User: The target is a cupin domain-containing protein from Chryseobacterium.

Target sequence: MSTSINNYIVKTEQKEWQPLIEKGIHYEGIFVKSLKFDPEQNRSTTILLKFEPGASYPYHNHPAGEELFILEGDAVIAGGNLKKGDYLYTPPSFKHSVTSENGCIILFIVPEEVEIL

Starting minibinder sequence: SIREMTGKELIEYAFKDPKRQKLMKKYMPKFYDKYFKGMSKKEMLKAIKKMPKEDYELFIDMLRDALASEEALQ

The two are predicted to dock like this:
């Protein structure tokens, strides 16, 4: 049985943004597109997040760290400014929040489930 | 600067301005609901004095993150 590359390609412009809802909590002004779903964890481990202007994601930790890349717009994370083209790796235990004044689209790779504090 | 403030200084700075008090709901909603929901300023300050050490240290870390992030937005 052959495996087609088309089984792994995600055409993100063909996907719809969905409201970000985690454990029944709606994160106002934040939307998600799933890029890579992990069936063993029953969650997406690679996602796009869209922050509308002024949206914020609260203080949290990533037990296995987090990688992110700013695709559009700008964000403030732990008092640091990021803009289109910037990359950030936060190691396990580096807790932070995320806010976007003007809106942004960020690629996130999150190997393990987020811990809201 | 925010990063150099002690815990006491951070609390004083945050509670001096009602707008800064509102940032706690934005940045630490779970913690806010546990410790501060429905409280006046006086009641919140009293609750902070009663916090277990681990929760106080977490609160200070979250408060520093929120205030530093708001400063960067200005």
């Amino acid at each position: 049985m052959s495996t087609s590359i088309n089984n792994y390609i995600v055409k993100t412009e063909q996907k719809e943004w969905q409201p970000l809802i985690e454990k029944g909590i709606h994160y106002e002004g934040i939307f998600v597109k799933s890029l890579k779903f992990d069936p063993e964890q029953n969650r997406s481990t690679t996602i796009l997040l869209k922050f509308e202007p002024g949206a914020s994601y609260p203080y949290h930790n990533h037990p296995a760290g987090e990688e992110l890349f700013i695709l559009e717009g700008d964000a403030v994370i732990a008092g640091g400014n990021l803009k289109k083209g910037d990359y950030l790796y936060t190691p396990p235990s580096f807790k932070h929040s995320v806010t976007s004044e003007n809106g942004c689209i960020i690629l996130f790779i999150v190997p393990e489930e987020v811990e809201i504090l | 600067s925010i990063r150099e403030m002690t815990g006491k200084e951070l609390i004083e700075y945050a509670f001096k301005d009602p707008k800064r008090q509102k940032l706690m709901k934005k940045y630490m909603p779970k913690f806010y609901d546990k410790y501060f929901k429905g409280m006046s300023k006086k009641e919140m300050l009293k609750a902070i004095k009663k916090m277990p050490k681990e929760d106080y240290e977490l609160f200070i870390d979250m408060l520093r993150d929120a205030l530093a992030s708001e400063e960067a937005l200005q």

Reply: All structures, and all judgments of whether a substitution strengthens, weakens or preserves binding, are computed rather than measured.

User: What does D65N, in the binder's fifth helix, do as a first step?

Reply: Predicted affinity falls. Binder Asp65 lies against target Tyr59 and His96 and hydrogen-bonds to Ser97, whereas the Asn65 variant cannot be placed reliably. The two side chains are similar in size, which suggests that the carboxylate itself matters. The starting design remains the running best.

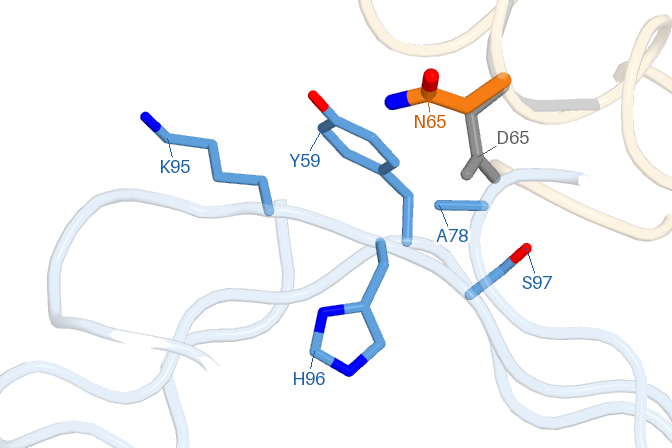
D65N laid onto the earlier design's pose, with the old side chain gray, the new one orange, and target residues including Tyr59, His96 and Ser97 blue. In every panel, a dashed line is a polar contact in that particular model; some don't hold up in repeat predictions, and the text doesn't count them.

User: What about S69N with L73R, in the same helix?

Reply: Predicted affinity is about the same, so neither is kept. Binder Asn69 retains serine's hydrogen bond to the target's Gly79 backbone, adds others to the Ala78 backbone and Ser97, and touches Val76. Binder Arg73 trades leucine's contact with Val76 for a salt bridge to target Glu101. Binder Tyr27 also loses its hydrogen bond to target Thr99, so gains and losses may cancel.

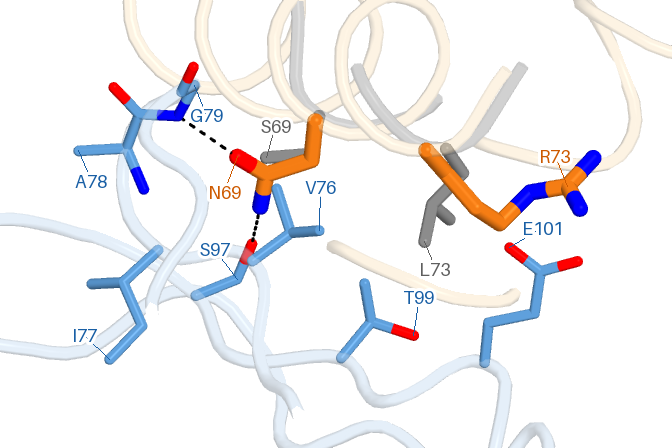
S69N and L73R with target Val76, Ala78, Gly79, Ser97 and Glu101.

User: And Q21E, in the second helix?

Reply: Predicted affinity rises, and Glu21 joins the running best. Neither glutamine nor glutamate here has a lasting contact with the target. Elsewhere, target Thr99 gains a contact with binder Lys26 and loses its hydrogen bond to binder Tyr27. These shifts do not clearly explain the gain.

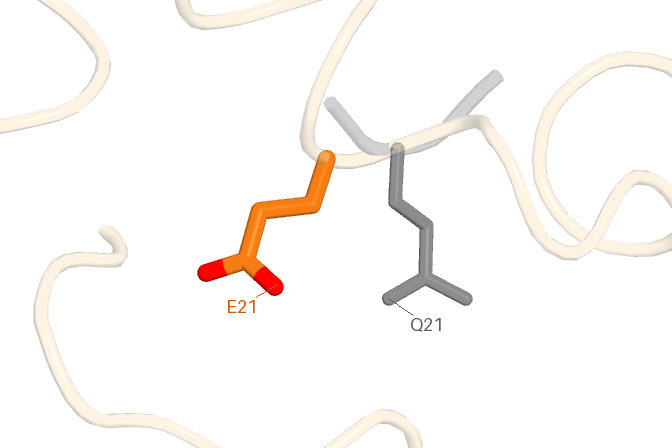
Q21E, with no target residue near enough to be drawn.

User: How does K26R, further along that helix, fare?

Reply: The modelled interface is essentially as good as before. Binder Lys26 rests against target Ser56 and Thr99. Arginine keeps Ser56 but exchanges Thr99 for a hydrogen bond to the target's Gly54 backbone, apparently an even trade. The running best keeps lysine.

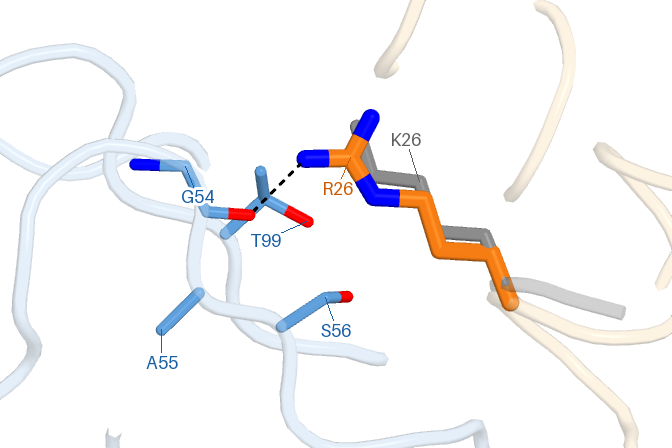
K26R beside target Gly54, Ser56 and Thr99.

User: What happens with Y27F, next door?

Reply: Predicted affinity decreases, so tyrosine stays. Binder Tyr27 makes a backbone-to-backbone hydrogen bond with target Tyr59 and touches Ser97. Phenylalanine lacks only the hydroxyl and could in principle do both, but the variant has no dependable docked position, leaving the cause unclear.

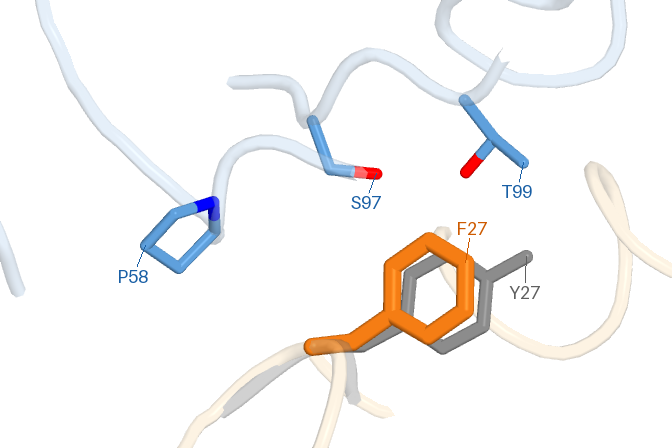
Y27F near target Pro58, Ser97 and Thr99.

User: Suppose the fifth helix takes M62W and S69K.

Reply: Predicted affinity is far lower, and both are dropped. In the running best, binder Met62 leans on target Tyr59, and binder Ser69 hydrogen-bonds to the target's Gly79 backbone. The variant's placement is uncertain. Either larger side chain might crowd this face of the helix, but their effects cannot be separated.

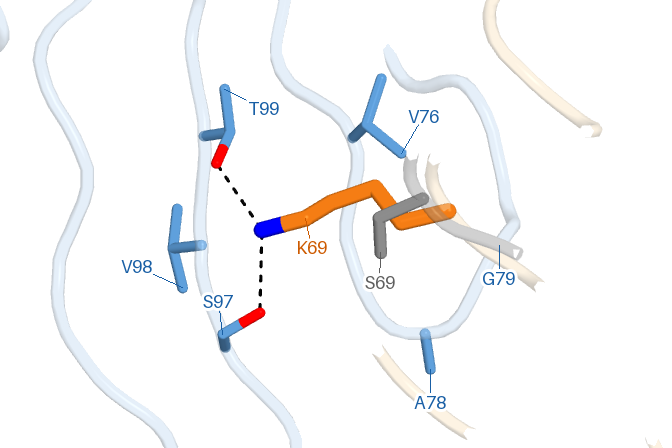
S69K with target Val76, Gly79, Ser97 and Thr99.

User: What if K26R is paired with S69T?

Reply: The modelled interface improves, making this the running best. Binder Arg26 again contacts target Ser56 and the Gly54 backbone, and now forms a salt bridge with Glu101. Binder Thr69 gives up serine's bond to target Gly79 and sits against Val76, a nonpolar partner for its extra methyl group. Binder Tyr27 loses contact with target Ser97. Since K26R alone is neutral, threonine appears to make the difference, by itself or together with arginine.

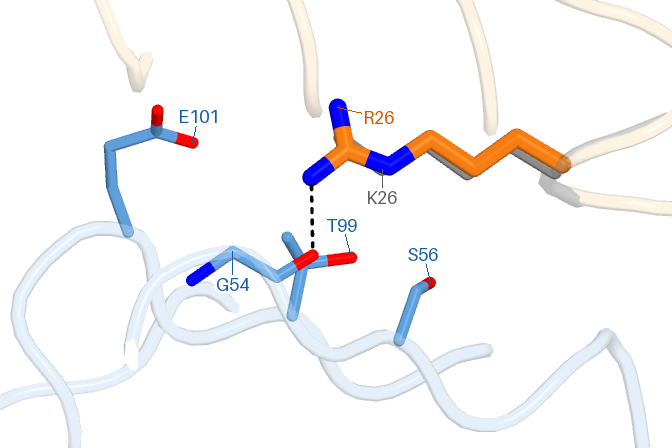
K26R with target Gly54, Ser56, Thr99 and Glu101.

User: What does A68T do in the fifth helix?

Reply: Predicted affinity holds roughly steady. Binder Ala68 only grazes target Gly79, and threonine merely brushes Ala78 and Gly79, with no hydrogen bond to the target for its hydroxyl. The substitution is not carried forward.

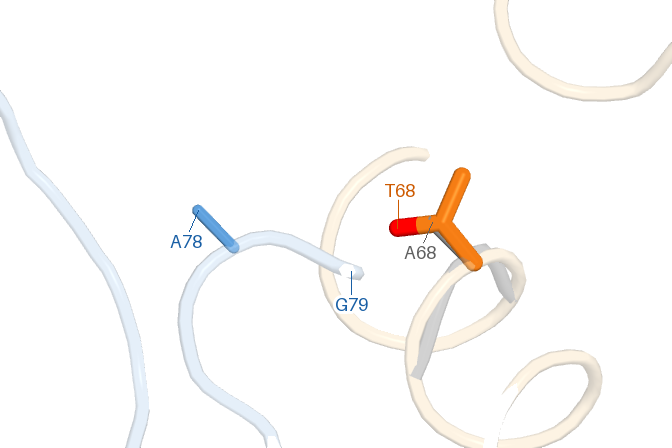
A68T beside target Ala78 and Gly79.

User: How about R26Q, together with L58A and A72P in the fifth helix?

Reply: Predicted affinity falls sharply, and the running best stands. No trustworthy complex emerges, so only the old contacts offer clues. Glutamine lacks the charge for binder Arg26's salt bridge to target Glu101. Alanine shortens binder Leu58, which reaches target Tyr59 and Leu117. Proline may distort the helix where binder Ala72 meets target Val76. Any of these could contribute.

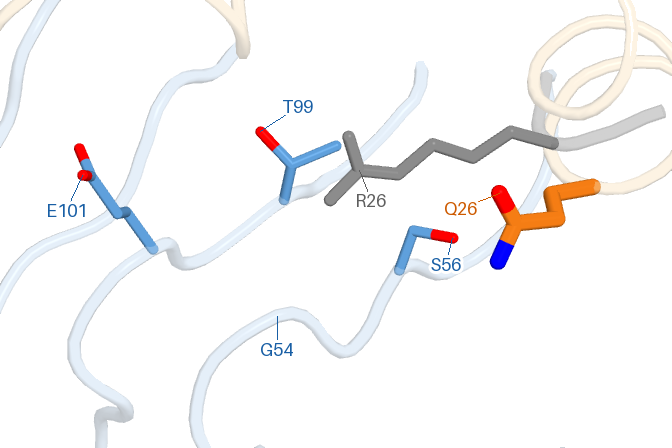
R26Q near target Gly54, Ser56, Thr99 and Glu101.

User: And M62L combined with L73R?

Reply: The modelled interface deteriorates severely, so neither is kept. Binder Met62 now spans target Tyr59 and Leu117, while the shorter, branched leucine reaches only Tyr59. Binder Arg73 again swaps target Val76 for a salt bridge with Glu101. Although binder Asp61 gains contact with Tyr59, binder Arg26 loses target Gly54 and Ser56, and binder Tyr27 loses its backbone bond to Tyr59. The pair may therefore shift the second helix out of place.

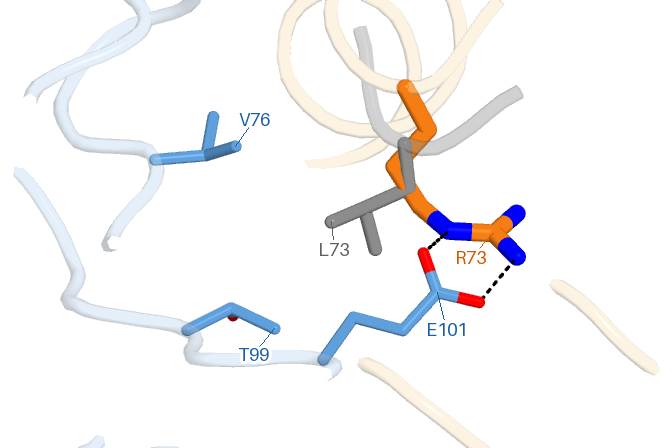
L73R with target Val76, Thr99 and Glu101.

User: What comes of P29F, in the third helix, with D65Q?

Reply: Predicted affinity decreases greatly, and the pair is discarded. Binder Pro29 nestles against target Pro58, and binder Asp65 engages target Tyr59, His96 and Ser97. The variant cannot be docked with any certainty. A bulky ring may not fit where proline does, and glutamine both lengthens residue 65 and removes its charge.

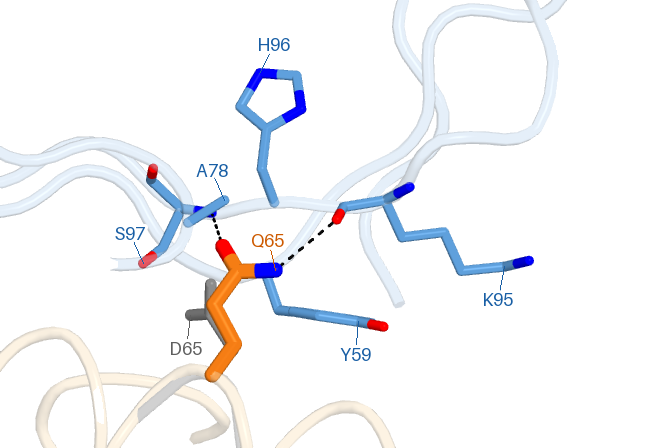
D65Q among target Tyr59, His96 and Ser97.

User: What about Y27R with D65N?

Reply: Predicted affinity is much lower, leaving the running best as it is. This step alters both binder Tyr27, whose backbone bonds to target Tyr59, and binder Asp65, which lies against that same residue. No reliable arrangement is found. D65N is unfavorable alone in the starting design, so arginine's share of the loss is unknown.

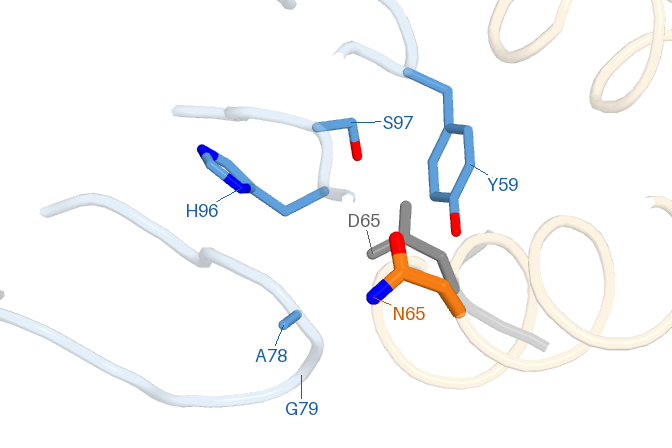
D65N with target Tyr59, Gly79, His96 and Ser97.

User: How does the design respond to Y13K in the first helix, plus K25P and Y27F in the second?

Reply: Predicted affinity increases, and all three enter the running best. Binder positions 13 and 25 make no persistent target contact before or after. Binder Phe27 keeps the backbone bond to target Tyr59 and also presses against Tyr59 and Ser97. Binder Arg26 trades its Gly54 bond and Ser56 packing for hydrogen bonds to the target's Glu28 and Ser56 backbones. Binder Pro29 gains target Ile116, while binder Leu58 loses Tyr59.

Y27F alone lowers predicted affinity in an earlier design, so context seems to matter. Pro25 might reshape the neighboring backbone, but no substitution can be credited individually.

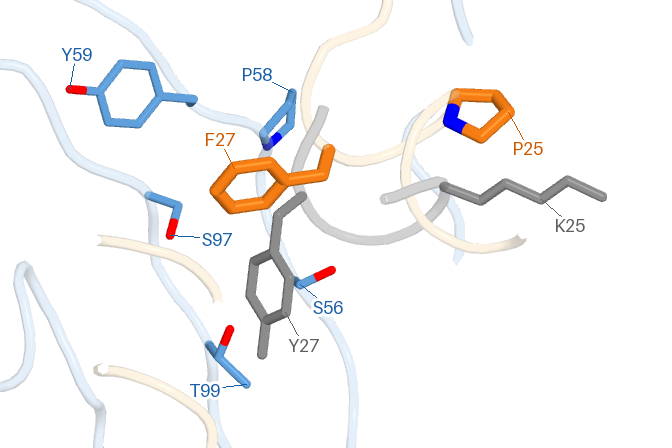
Y27F and K25P with target Ser56, Pro58, Tyr59 and Ser97.

User: What follows from F31M in the third helix, with D61E and D65N in the fifth?

Reply: Predicted affinity falls steeply, and none is retained. Binder Phe31 has a backbone hydrogen bond with target Leu117, which methionine scarcely reaches. Binder Asp61 only skims target Tyr59, whereas the longer glutamate lies against it, hydrogen-bonds to it and forms a salt bridge with Lys95. Binder Asn65 keeps target Tyr59 and a bond to Ser97, but loses His96 and the bond to Ser97's backbone. Binder Arg26 also loses its bonds to the target backbone, and binder Phe27 its packing against Tyr59. These losses seem to outweigh glutamate's new contacts.

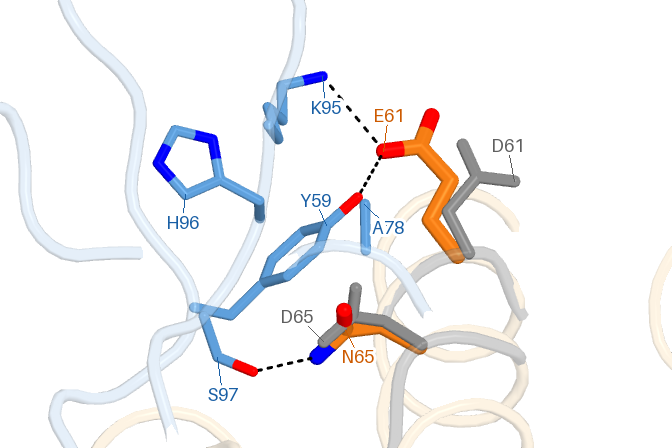
D65N and D61E with target Tyr59, Lys95, His96 and Ser97.

User: And F27S, D61V and D65L together?

Reply: The modelled interface deteriorates greatly, so the running best is unchanged. The variant has no well-defined position on the target. Serine removes the binder ring that meets target Tyr59 and Ser97, valine replaces a marginal contact with Tyr59, and leucine's side chain cannot reproduce binder Asp65's hydrogen bonds to Ser97. Losing the ring and those bonds is a plausible cause.

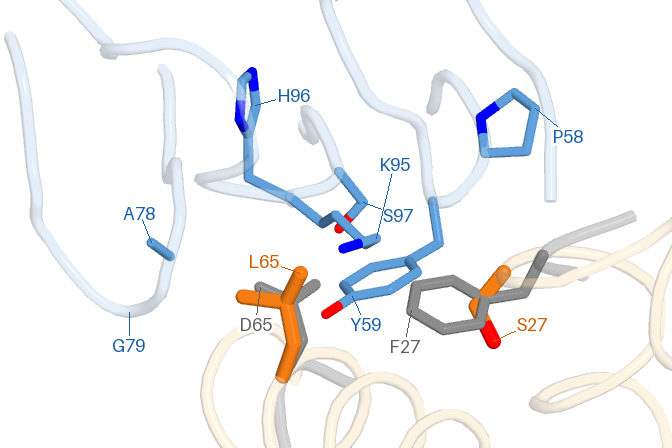
D65L and F27S laid onto the earlier design's pose, with target Pro58, Tyr59, His96 and Ser97.

User: What about A47V, in the fourth helix, with A68L?

Reply: Predicted affinity is higher, and both are carried forward. Binder position 47 has no stable target contact with either side chain. Binder Leu68 lightly brushes target Ala78 and Gly79, where alanine grazes only Gly79. Elsewhere, binder Arg3 gains a hydrogen bond to the target's Ala78 backbone, binder Leu58 gains contact with target Leu117, and binder Leu73 loses contact with target Glu101. The larger nonpolar side chains may help indirectly, since their own contacts explain little.

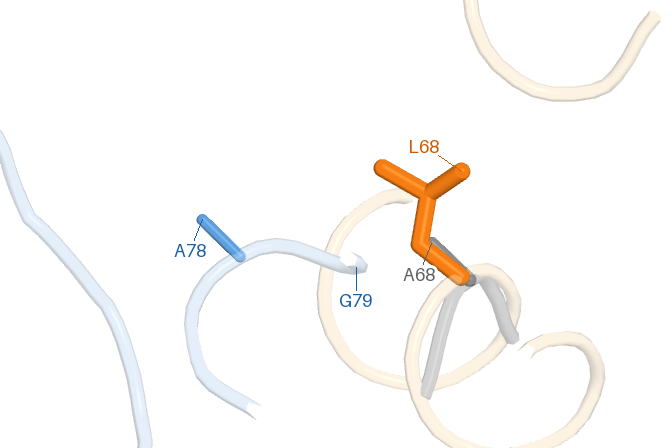
A68L beside target Ala78 and Gly79.

User: Which design is best overall?

Reply: The one carrying Y13K, Q21E, K25P, K26R, Y27F, A47V, A68L and S69T. Its predicted affinity is far higher than the starting design's, and its interface is modelled with confidence.

Final sequence: SIREMTGKELIEKAFKDPKREKLMPRFMPKFYDKYFKGMSKKEMLKVIKKMPKEDYELFIDMLRDALLTEEALQ

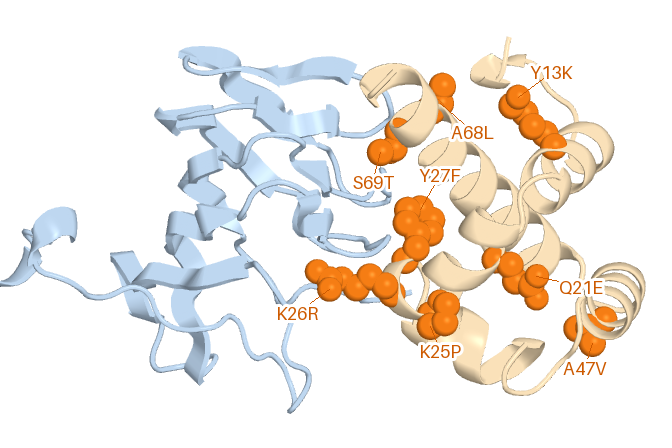
The whole final complex, with the target pale blue, the binder pale orange and the side chains that differ from the start as orange spheres.

User: What does this target want from a binder?

Reply: The predictions favor a binder that surrounds target Tyr59 and Ser97. On one side is an aromatic residue at binder position 27, its backbone bonded to Tyr59, with phenylalanine favored only alongside Lys13 and Pro25 among these variants. On the other is binder Asp65, hydrogen-bonding to Ser97 and touching Tyr59 and His96, with nonpolar Leu58 and Met62 also against Tyr59.

Around that center, the favored design has Arg26 bonding to the target's Glu28 and Ser56 backbones, Arg3 to the Ala78 backbone, and Lys30 pairing backbones with target Leu117. Compact binder Pro29 fits against target Pro58 and Ile116, while binder Thr69, Ala72 and Leu73 offer nonpolar surface to target Val76.

The predictions argue most consistently against replacing Asp65, even with an amide. They also disfavor combinations that remove the ring at binder position 27, replace Met62, or put proline into the fifth helix, although those effects are not isolated. A new salt bridge does not ensure higher predicted affinity, particularly when backbone hydrogen bonds are lost along the way.